# Nanobody substitutions at the surface of FtsK

The target is the DNA translocase FtsK from Marinobacter nauticus.

Target sequence: MASGPDTSAGMPGHGEGEGADPLYFEAVQLVTESRRASISRIQRVFKIGYTRASHLMDELEVNGVVSPADHNGVREVLAPKRAEVTA

Starting nanobody, numbered sequentially rather than by an antibody scheme: DVQLQESGGGSVQAGGSLTLSCTASGLSFNFNRGGWYRQAPGKERELIATINWRGTPKYKDSVQGRFIITRDNTGDNTKSTVTLQMNRLKPEDTAVYYCNTVNIYTRAETWGQGTRVTVSS

All structures and effects described here are computed predictions, plausible but untested by experiment.

## Step 1: W53Y and I104V

Binder W53, in CDR2, hydrogen-bonds to the backbone of target G64 and rests against L78, A79 and P80. Binder I104, in CDR3, contacts target N63 and V65, while its backbone hydrogen-bonds to Y24. Together, W53Y and I104V are predicted to impair binding severely. No reliable binding arrangement emerges, perhaps because both side chains shrink.

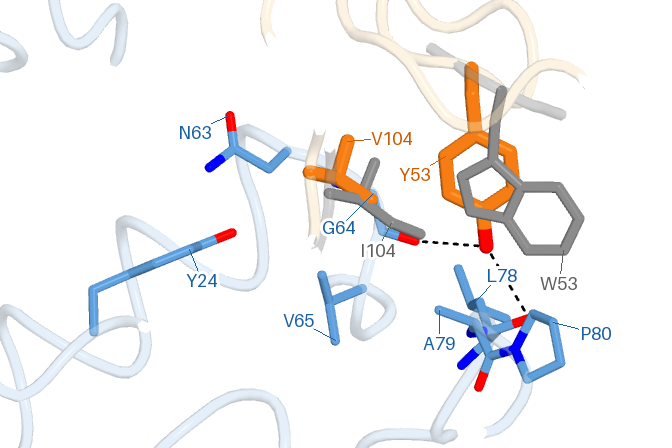
W53Y and I104V, with old side chains in gray, new ones in orange, and target residues including Y24, G64 and L78 in blue. Only one of the repeated predictions is pictured each time, with dashes for its possible hydrogen bonds; the text goes by what most predictions agree on, which may be fewer bonds.

## Step 2: L27T and Y105Q

In CDR1, L27 has no stable target contact. In CDR3, Y105 touches target V28, A79, P80, R82 and V85 and hydrogen-bonds to the P80 backbone. The variant comes out far behind the starting design in the prediction. Its placement becomes uncertain, plausibly through loss of the aromatic ring, although L27T could contribute.

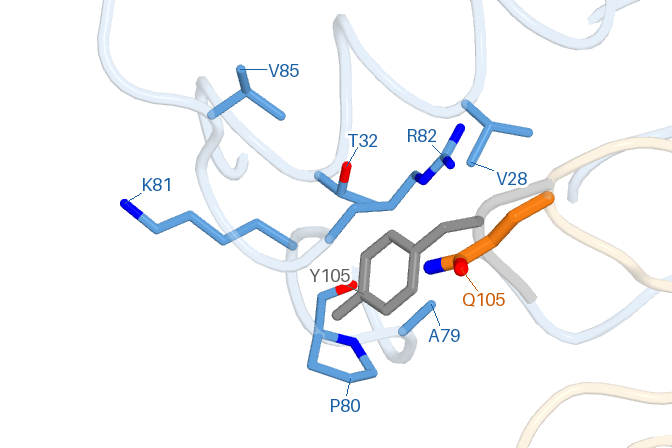
Y105Q among target V28, P80, R82 and V85.

## Step 3: I104V

Made alone, I104V trims one carbon from the side chain that meets target N63 and V65. This is predicted to weaken binding, and the starting design remains the current lead. Valine keeps the same partners, but the binder shifts, suggesting that isoleucine fills the site better.

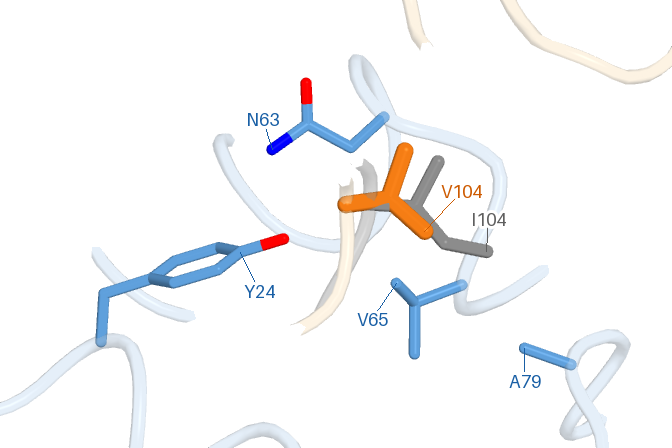
I104V beside target Y24, N63, V65 and A79.

## Step 4: R33W and Y105W

Tryptophan replaces both CDR1 residue R33, which touches target V62 and hydrogen-bonds to N63, and binder Y105, beside target V28 and P80. The pair comes out behind in the prediction.

Binder W33 meets target M11, P12 and N63, while binder W105 keeps the bond to target P80 but leaves V28. The nanobody moves, gaining contacts through W53, R54 and T106 while its I104 loses target Y24, N63 and V65. That loss may outweigh the gains.

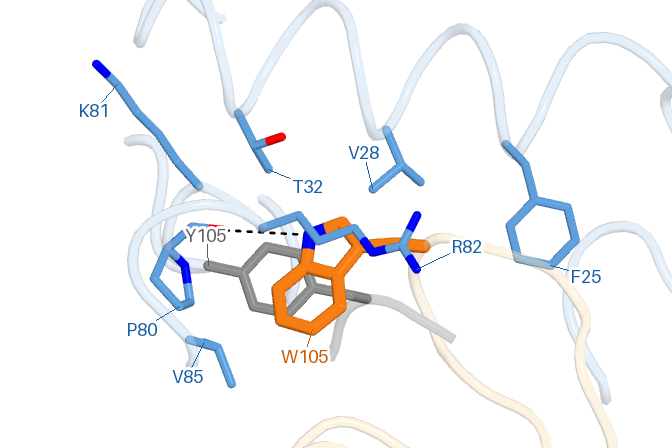
Y105W with target V28, P80, K81, R82 and V85.

## Step 5: R107E

R107, in CDR3, lies against target A20 and Y24 and hydrogen-bonds to the D21 backbone. Reversing its charge with R107E is predicted to improve binding, and this variant becomes the current lead.

In a shifted pose, the glutamate touches target Y24 and E59 and hydrogen-bonds to N63. The new bond and fit presumably compensate for sitting near the negative charge of target E59.

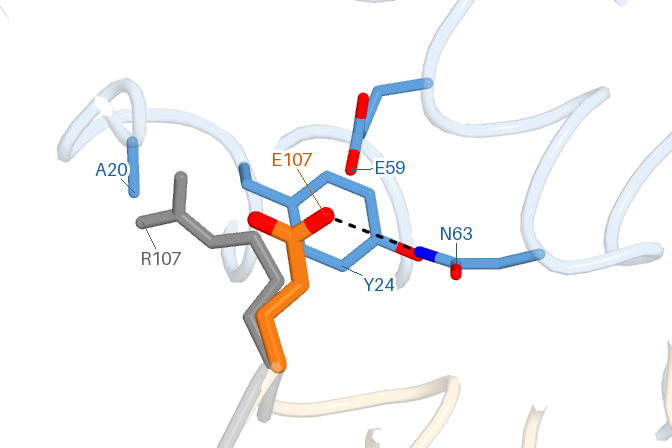
R107E near target A20, Y24, E59 and N63, with the old binder superimposed on the new pose.

## Step 6: F31K

F31K puts lysine in place of a CDR1 ring that rests on target P80 and V85. Predicted binding weakens sharply, and the binder has no dependable placement. These nonpolar partners probably suit phenylalanine much better than a flexible, charged side chain.

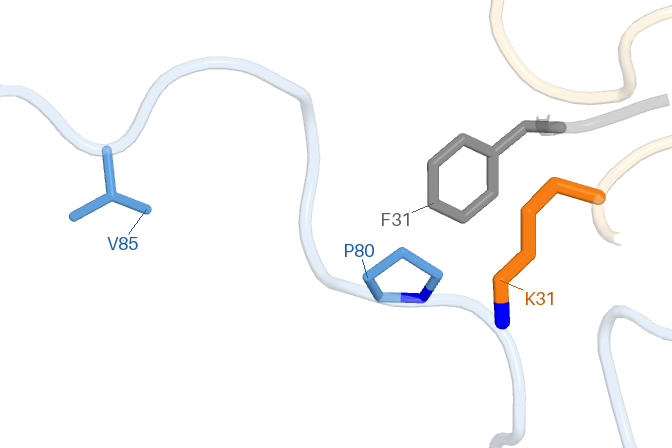
F31K next to target P80 and V85.

## Step 7: K58M, Y105L and E109Y

K58, in CDR2, only grazes target E61, and E109, in CDR3, has no lasting partner. Binder Y105 contacts target V28, R82 and V85 and bonds to P80. The three substitutions come out far behind the current lead in the prediction. The complex is poorly defined; leucine's lack of a ring and a side-chain hydrogen-bond donor is one possible cause.

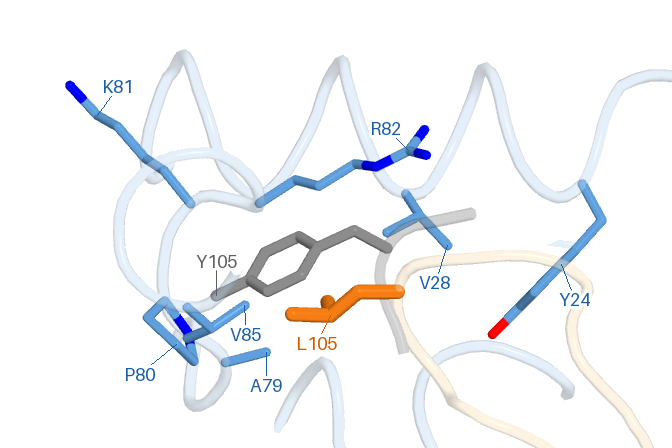
Y105L among target V28, P80, R82 and V85.

## Step 8: I104V

I104V is now made in the design carrying E107, where the isoleucine still meets target Y24, N63 and V65. It is again predicted to impair binding. As in step 3, the contacts persist while the pose moves, consistent with a looser fit for the shorter side chain.

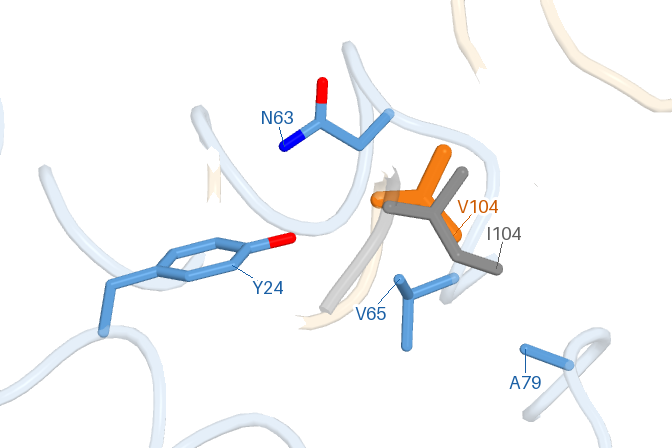
I104V with target Y24, N63, V65 and A79.

## Step 9: R54W and Y105W

R54, in CDR2, leans on target L78, while binder Y105 engages target V28, P80, R82 and V85. Changing both to tryptophan is predicted to weaken binding. These partners are retained and target K81 is added, but the pose shifts and binder E107 no longer rests against target E59. The added bulk may displace the binder.

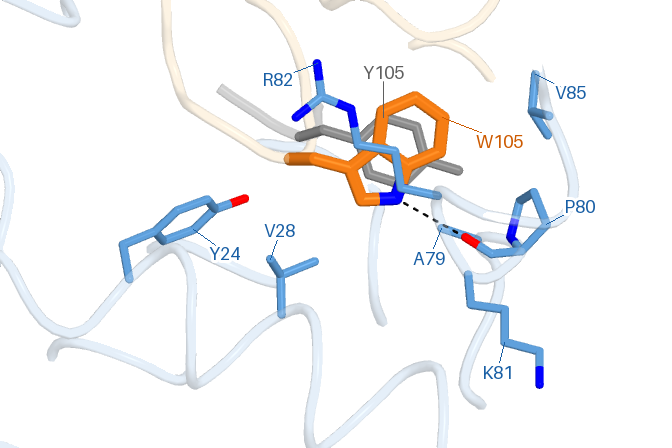
Y105W beside target V28, P80, K81, R82 and V85.

## Step 10: R54F and Y105K

The same binder positions, facing target L78 and the patch around P80, receive phenylalanine and lysine respectively. The prediction puts this variant far behind, with no trustworthy pose. Lysine removes a ring and brings positive charge near target R82, which may be responsible, though R54F cannot be excluded.

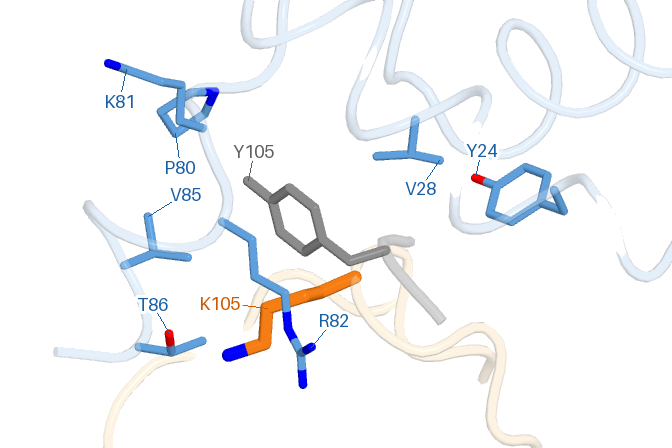
Y105K near target V28, P80, K81 and R82, with the variant superimposed on the earlier design's pose.

## Step 11: P57A and N103D

Neither P57, in CDR2, nor N103, in CDR3, touches the target consistently. P57A and N103D together are predicted to strengthen binding, and both join R107E in the current lead. The new residues also lack stable partners, so contacts do not explain the gain.

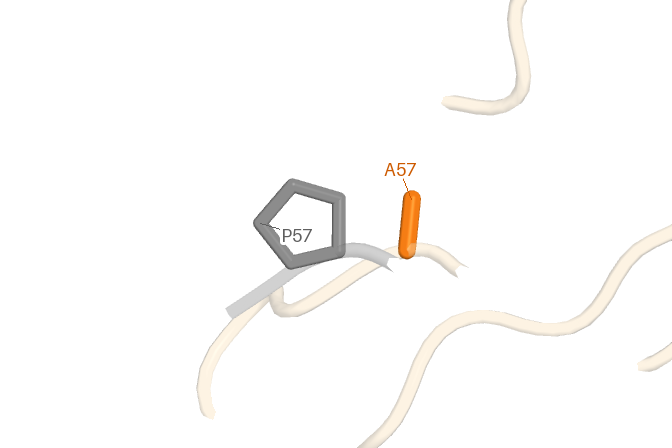
P57A, with no target residue near enough to be shown.

## Step 12: F29V, W53L and Y105F

F29, in CDR1, touches target V85. Binder W53 covers target G64, L78 and A79, and binder Y105 meets target V28, P80, R82 and V85. Replacing all three is predicted to impair binding greatly. The binder cannot be placed with confidence, perhaps because two rings disappear along with the tyrosine hydroxyl, the likely donor to target P80.

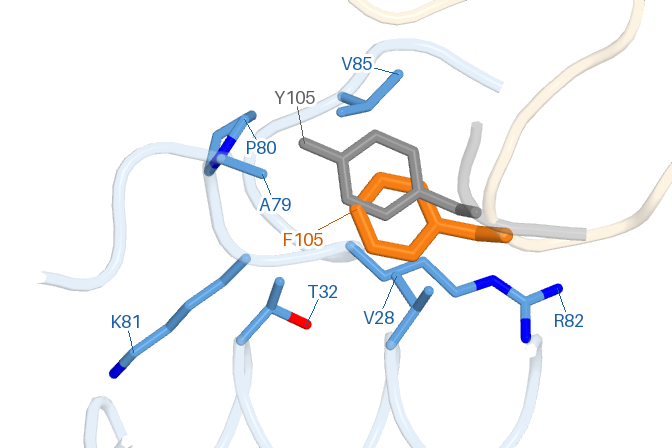
Y105F among target V28, P80, R82 and V85.

## Step 13: E107R

E107R restores the original arginine where glutamate touches target Y24 and E59 and hydrogen-bonds to N63. The reversion comes out behind in the prediction. Arginine forms a salt bridge with target E59 and contacts A20, Y24 and F25, but lacks the N63 bond. Together with step 5, this suggests that the bond matters more here than pairing opposite charges.

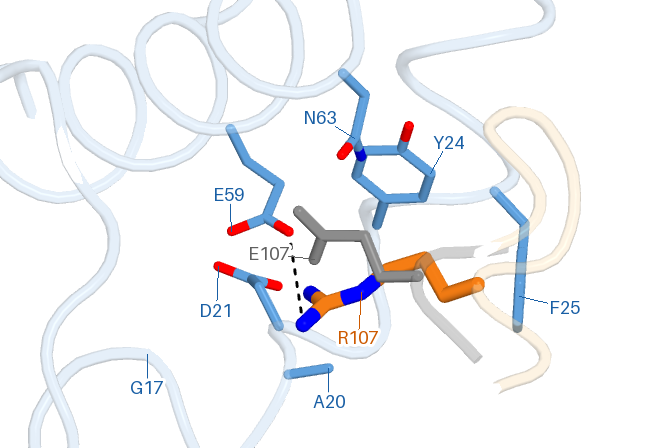
E107R with target A20, Y24, F25, E59 and N63.

## Step 14: R33V, W53Y and I104V

In the current lead, R33 touches target P12 and V62, hydrogen-bonds to N63 and forms a salt bridge with E59. R33V is combined with W53Y and I104V, at positions facing target G64 and V65 respectively. Predicted binding is much weaker, and no clear pose is found. Valine cannot reproduce arginine's polar bonds, but the other two substitutions fare similarly without it in step 1.

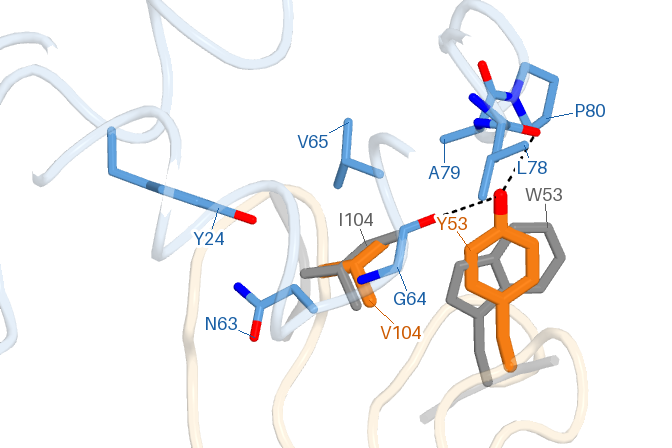
W53Y and I104V near target Y24, N63, G64, V65 and L78.

## Step 15: T50S, K58R and A108E

In CDR2, T50 contacts target P12, and K58 now brushes target G10. A108, in CDR3, has no regular partner. This combination comes out ahead in the prediction, and all three substitutions pass into the current lead.

Binder R58 forms a salt bridge with target E61 and lies against V62, while binder N52 gains a hydrogen bond to the backbone of target V62. Binder S50 and E108 make no sustained contact. Arginine's longer reach is a plausible explanation, although K58R is not tested alone.

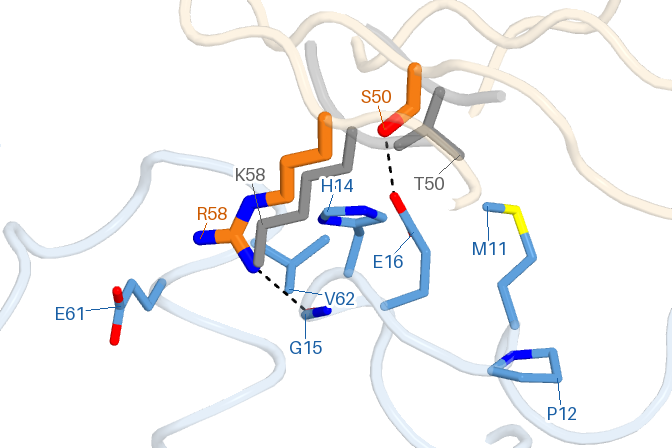
K58R and T50S with target M11, P12, E61 and V62.

## Step 16: R54E

R54E reverses the charge of the binder residue lying against target L78. It is predicted to weaken binding. Glutamate keeps that contact, but binder N52 and W53 lose their hydrogen bonds to the backbone of target V62 and N63, respectively. The cost thus appears to arise in neighboring parts of CDR2.

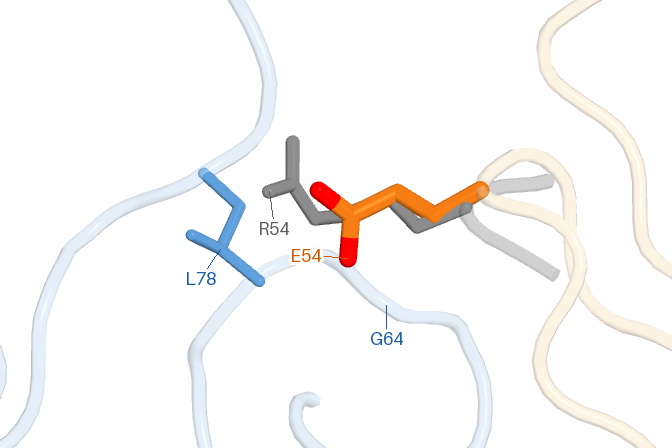
R54E beside target G64 and L78.

## Step 17: N52M, Y105E and E109Y

Binder N52 bonds to the backbone of target V62 and touches N63. Binder Y105 sits among target V28, P80, K81, R82 and V85, whereas binder E109 has no stable contact. The variant falls far behind in the prediction and has no reliable pose. Losing the asparagine's bond and the tyrosine's ring probably costs more than any attraction between glutamate and target R82 returns.

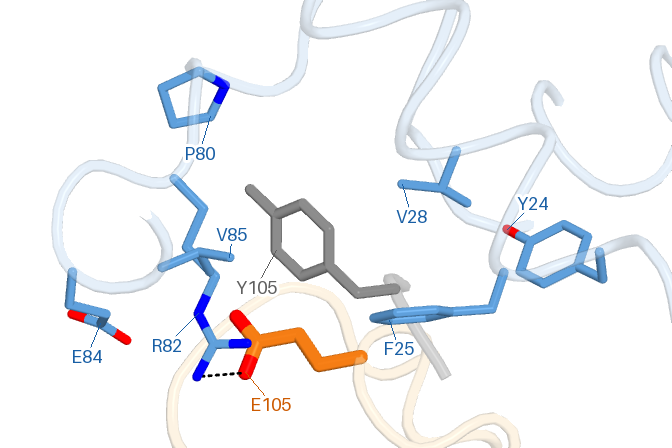
Y105E near target V28, P80, R82, E84 and V85.

## Step 18: I104H

I104H places a polar ring where isoleucine meets target N63 and V65 and bonds through its backbone to Y24. The substitution is predicted to impair binding severely.

Histidine only skims target N63, V65 and A79, and the Y24 bond is lost. The binder shifts, adding contacts through its R54 and E107 but breaking the salt bridges from its R33 and R58 to target E59 and E61. A poor local fit seems to unsettle the wider interface.

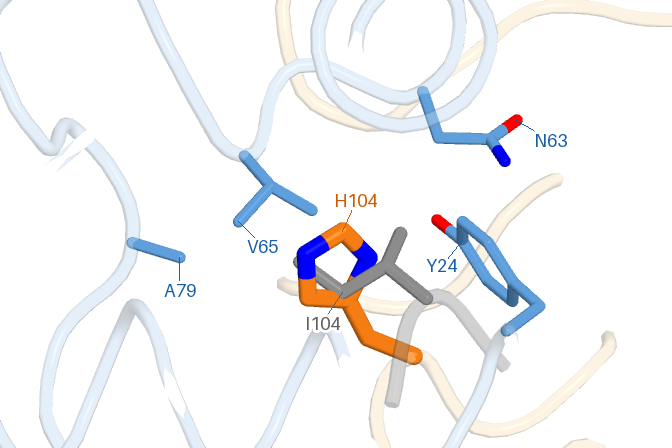
I104H with target Y24, N63, V65 and A79.

## Step 19: I104R

I104R introduces a long, charged side chain at the same site beside target Y24, N63 and V65. It comes out far behind the current lead in the prediction, without a well-defined complex. Alongside the valine and histidine results, this suggests a snug site suited to isoleucine's size and nonpolar character.

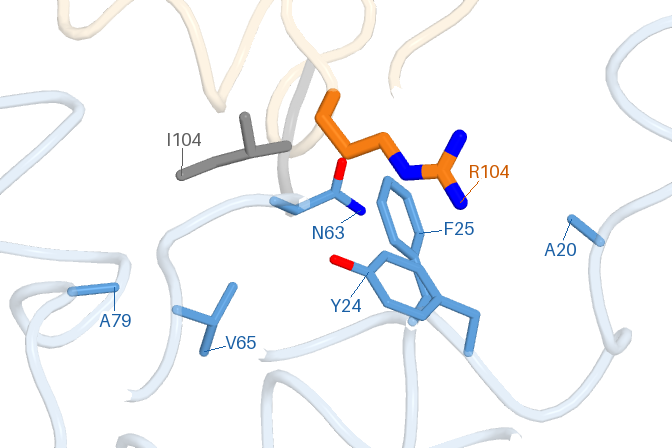
I104R among target Y24, F25, N63, V65 and A79.

## What this target wants from a binder

The best design overall is that of step 15, carrying T50S, P57A, K58R, N103D, R107E and A108E. It comes out far ahead of the starting nanobody in the prediction, and its interface is modelled with confidence.

Final sequence: DVQLQESGGGSVQAGGSLTLSCTASGLSFNFNRGGWYRQAPGKERELIASINWRGTARYKDSVQGRFIITRDNTGDNTKSTVTLQMNRLKPEDTAVYYCNTVDIYTEEETWGQGTRVTVSS

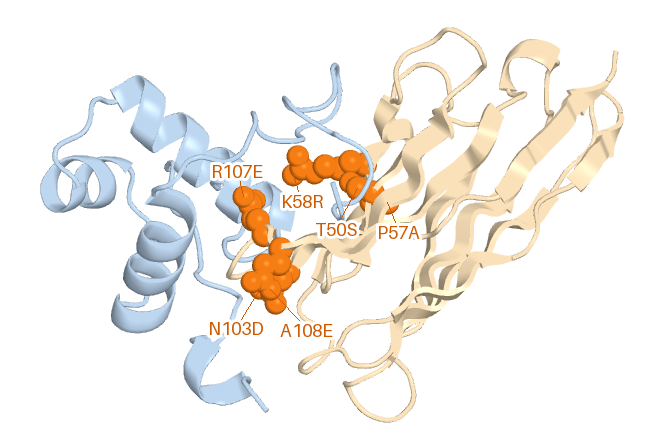
The whole final complex, with the target in pale blue, the binder in pale orange and the side chains that differ from the start as orange spheres.

The predictions favor keeping the binder's hydrophobic contacts. The clearest cases are isoleucine at 104, against target N63 and V65, and phenylalanine at 31, against target P80 and V85. They also favor binder W53 over target G64, L78 and A79, and binder Y105 at the target patch around V28 and P80, although these two change only alongside other residues. Position 105 appears to need a ring that can donate a hydrogen bond: among its replacements, only tryptophan variants retain a clear pose, and even they fall behind.

Around this core, the predictions favor polar groups directed at target E59 through N63. Binder R33 and R58 pair with target E59 and E61, binder N52 bonds to the backbone of target V62, and binder E107 bonds to target N63.

They disfavor shortening binder I104 or making it polar, placing lysine at 31 or glutamate at 54, and returning to arginine at 107, even though arginine there can form a salt bridge.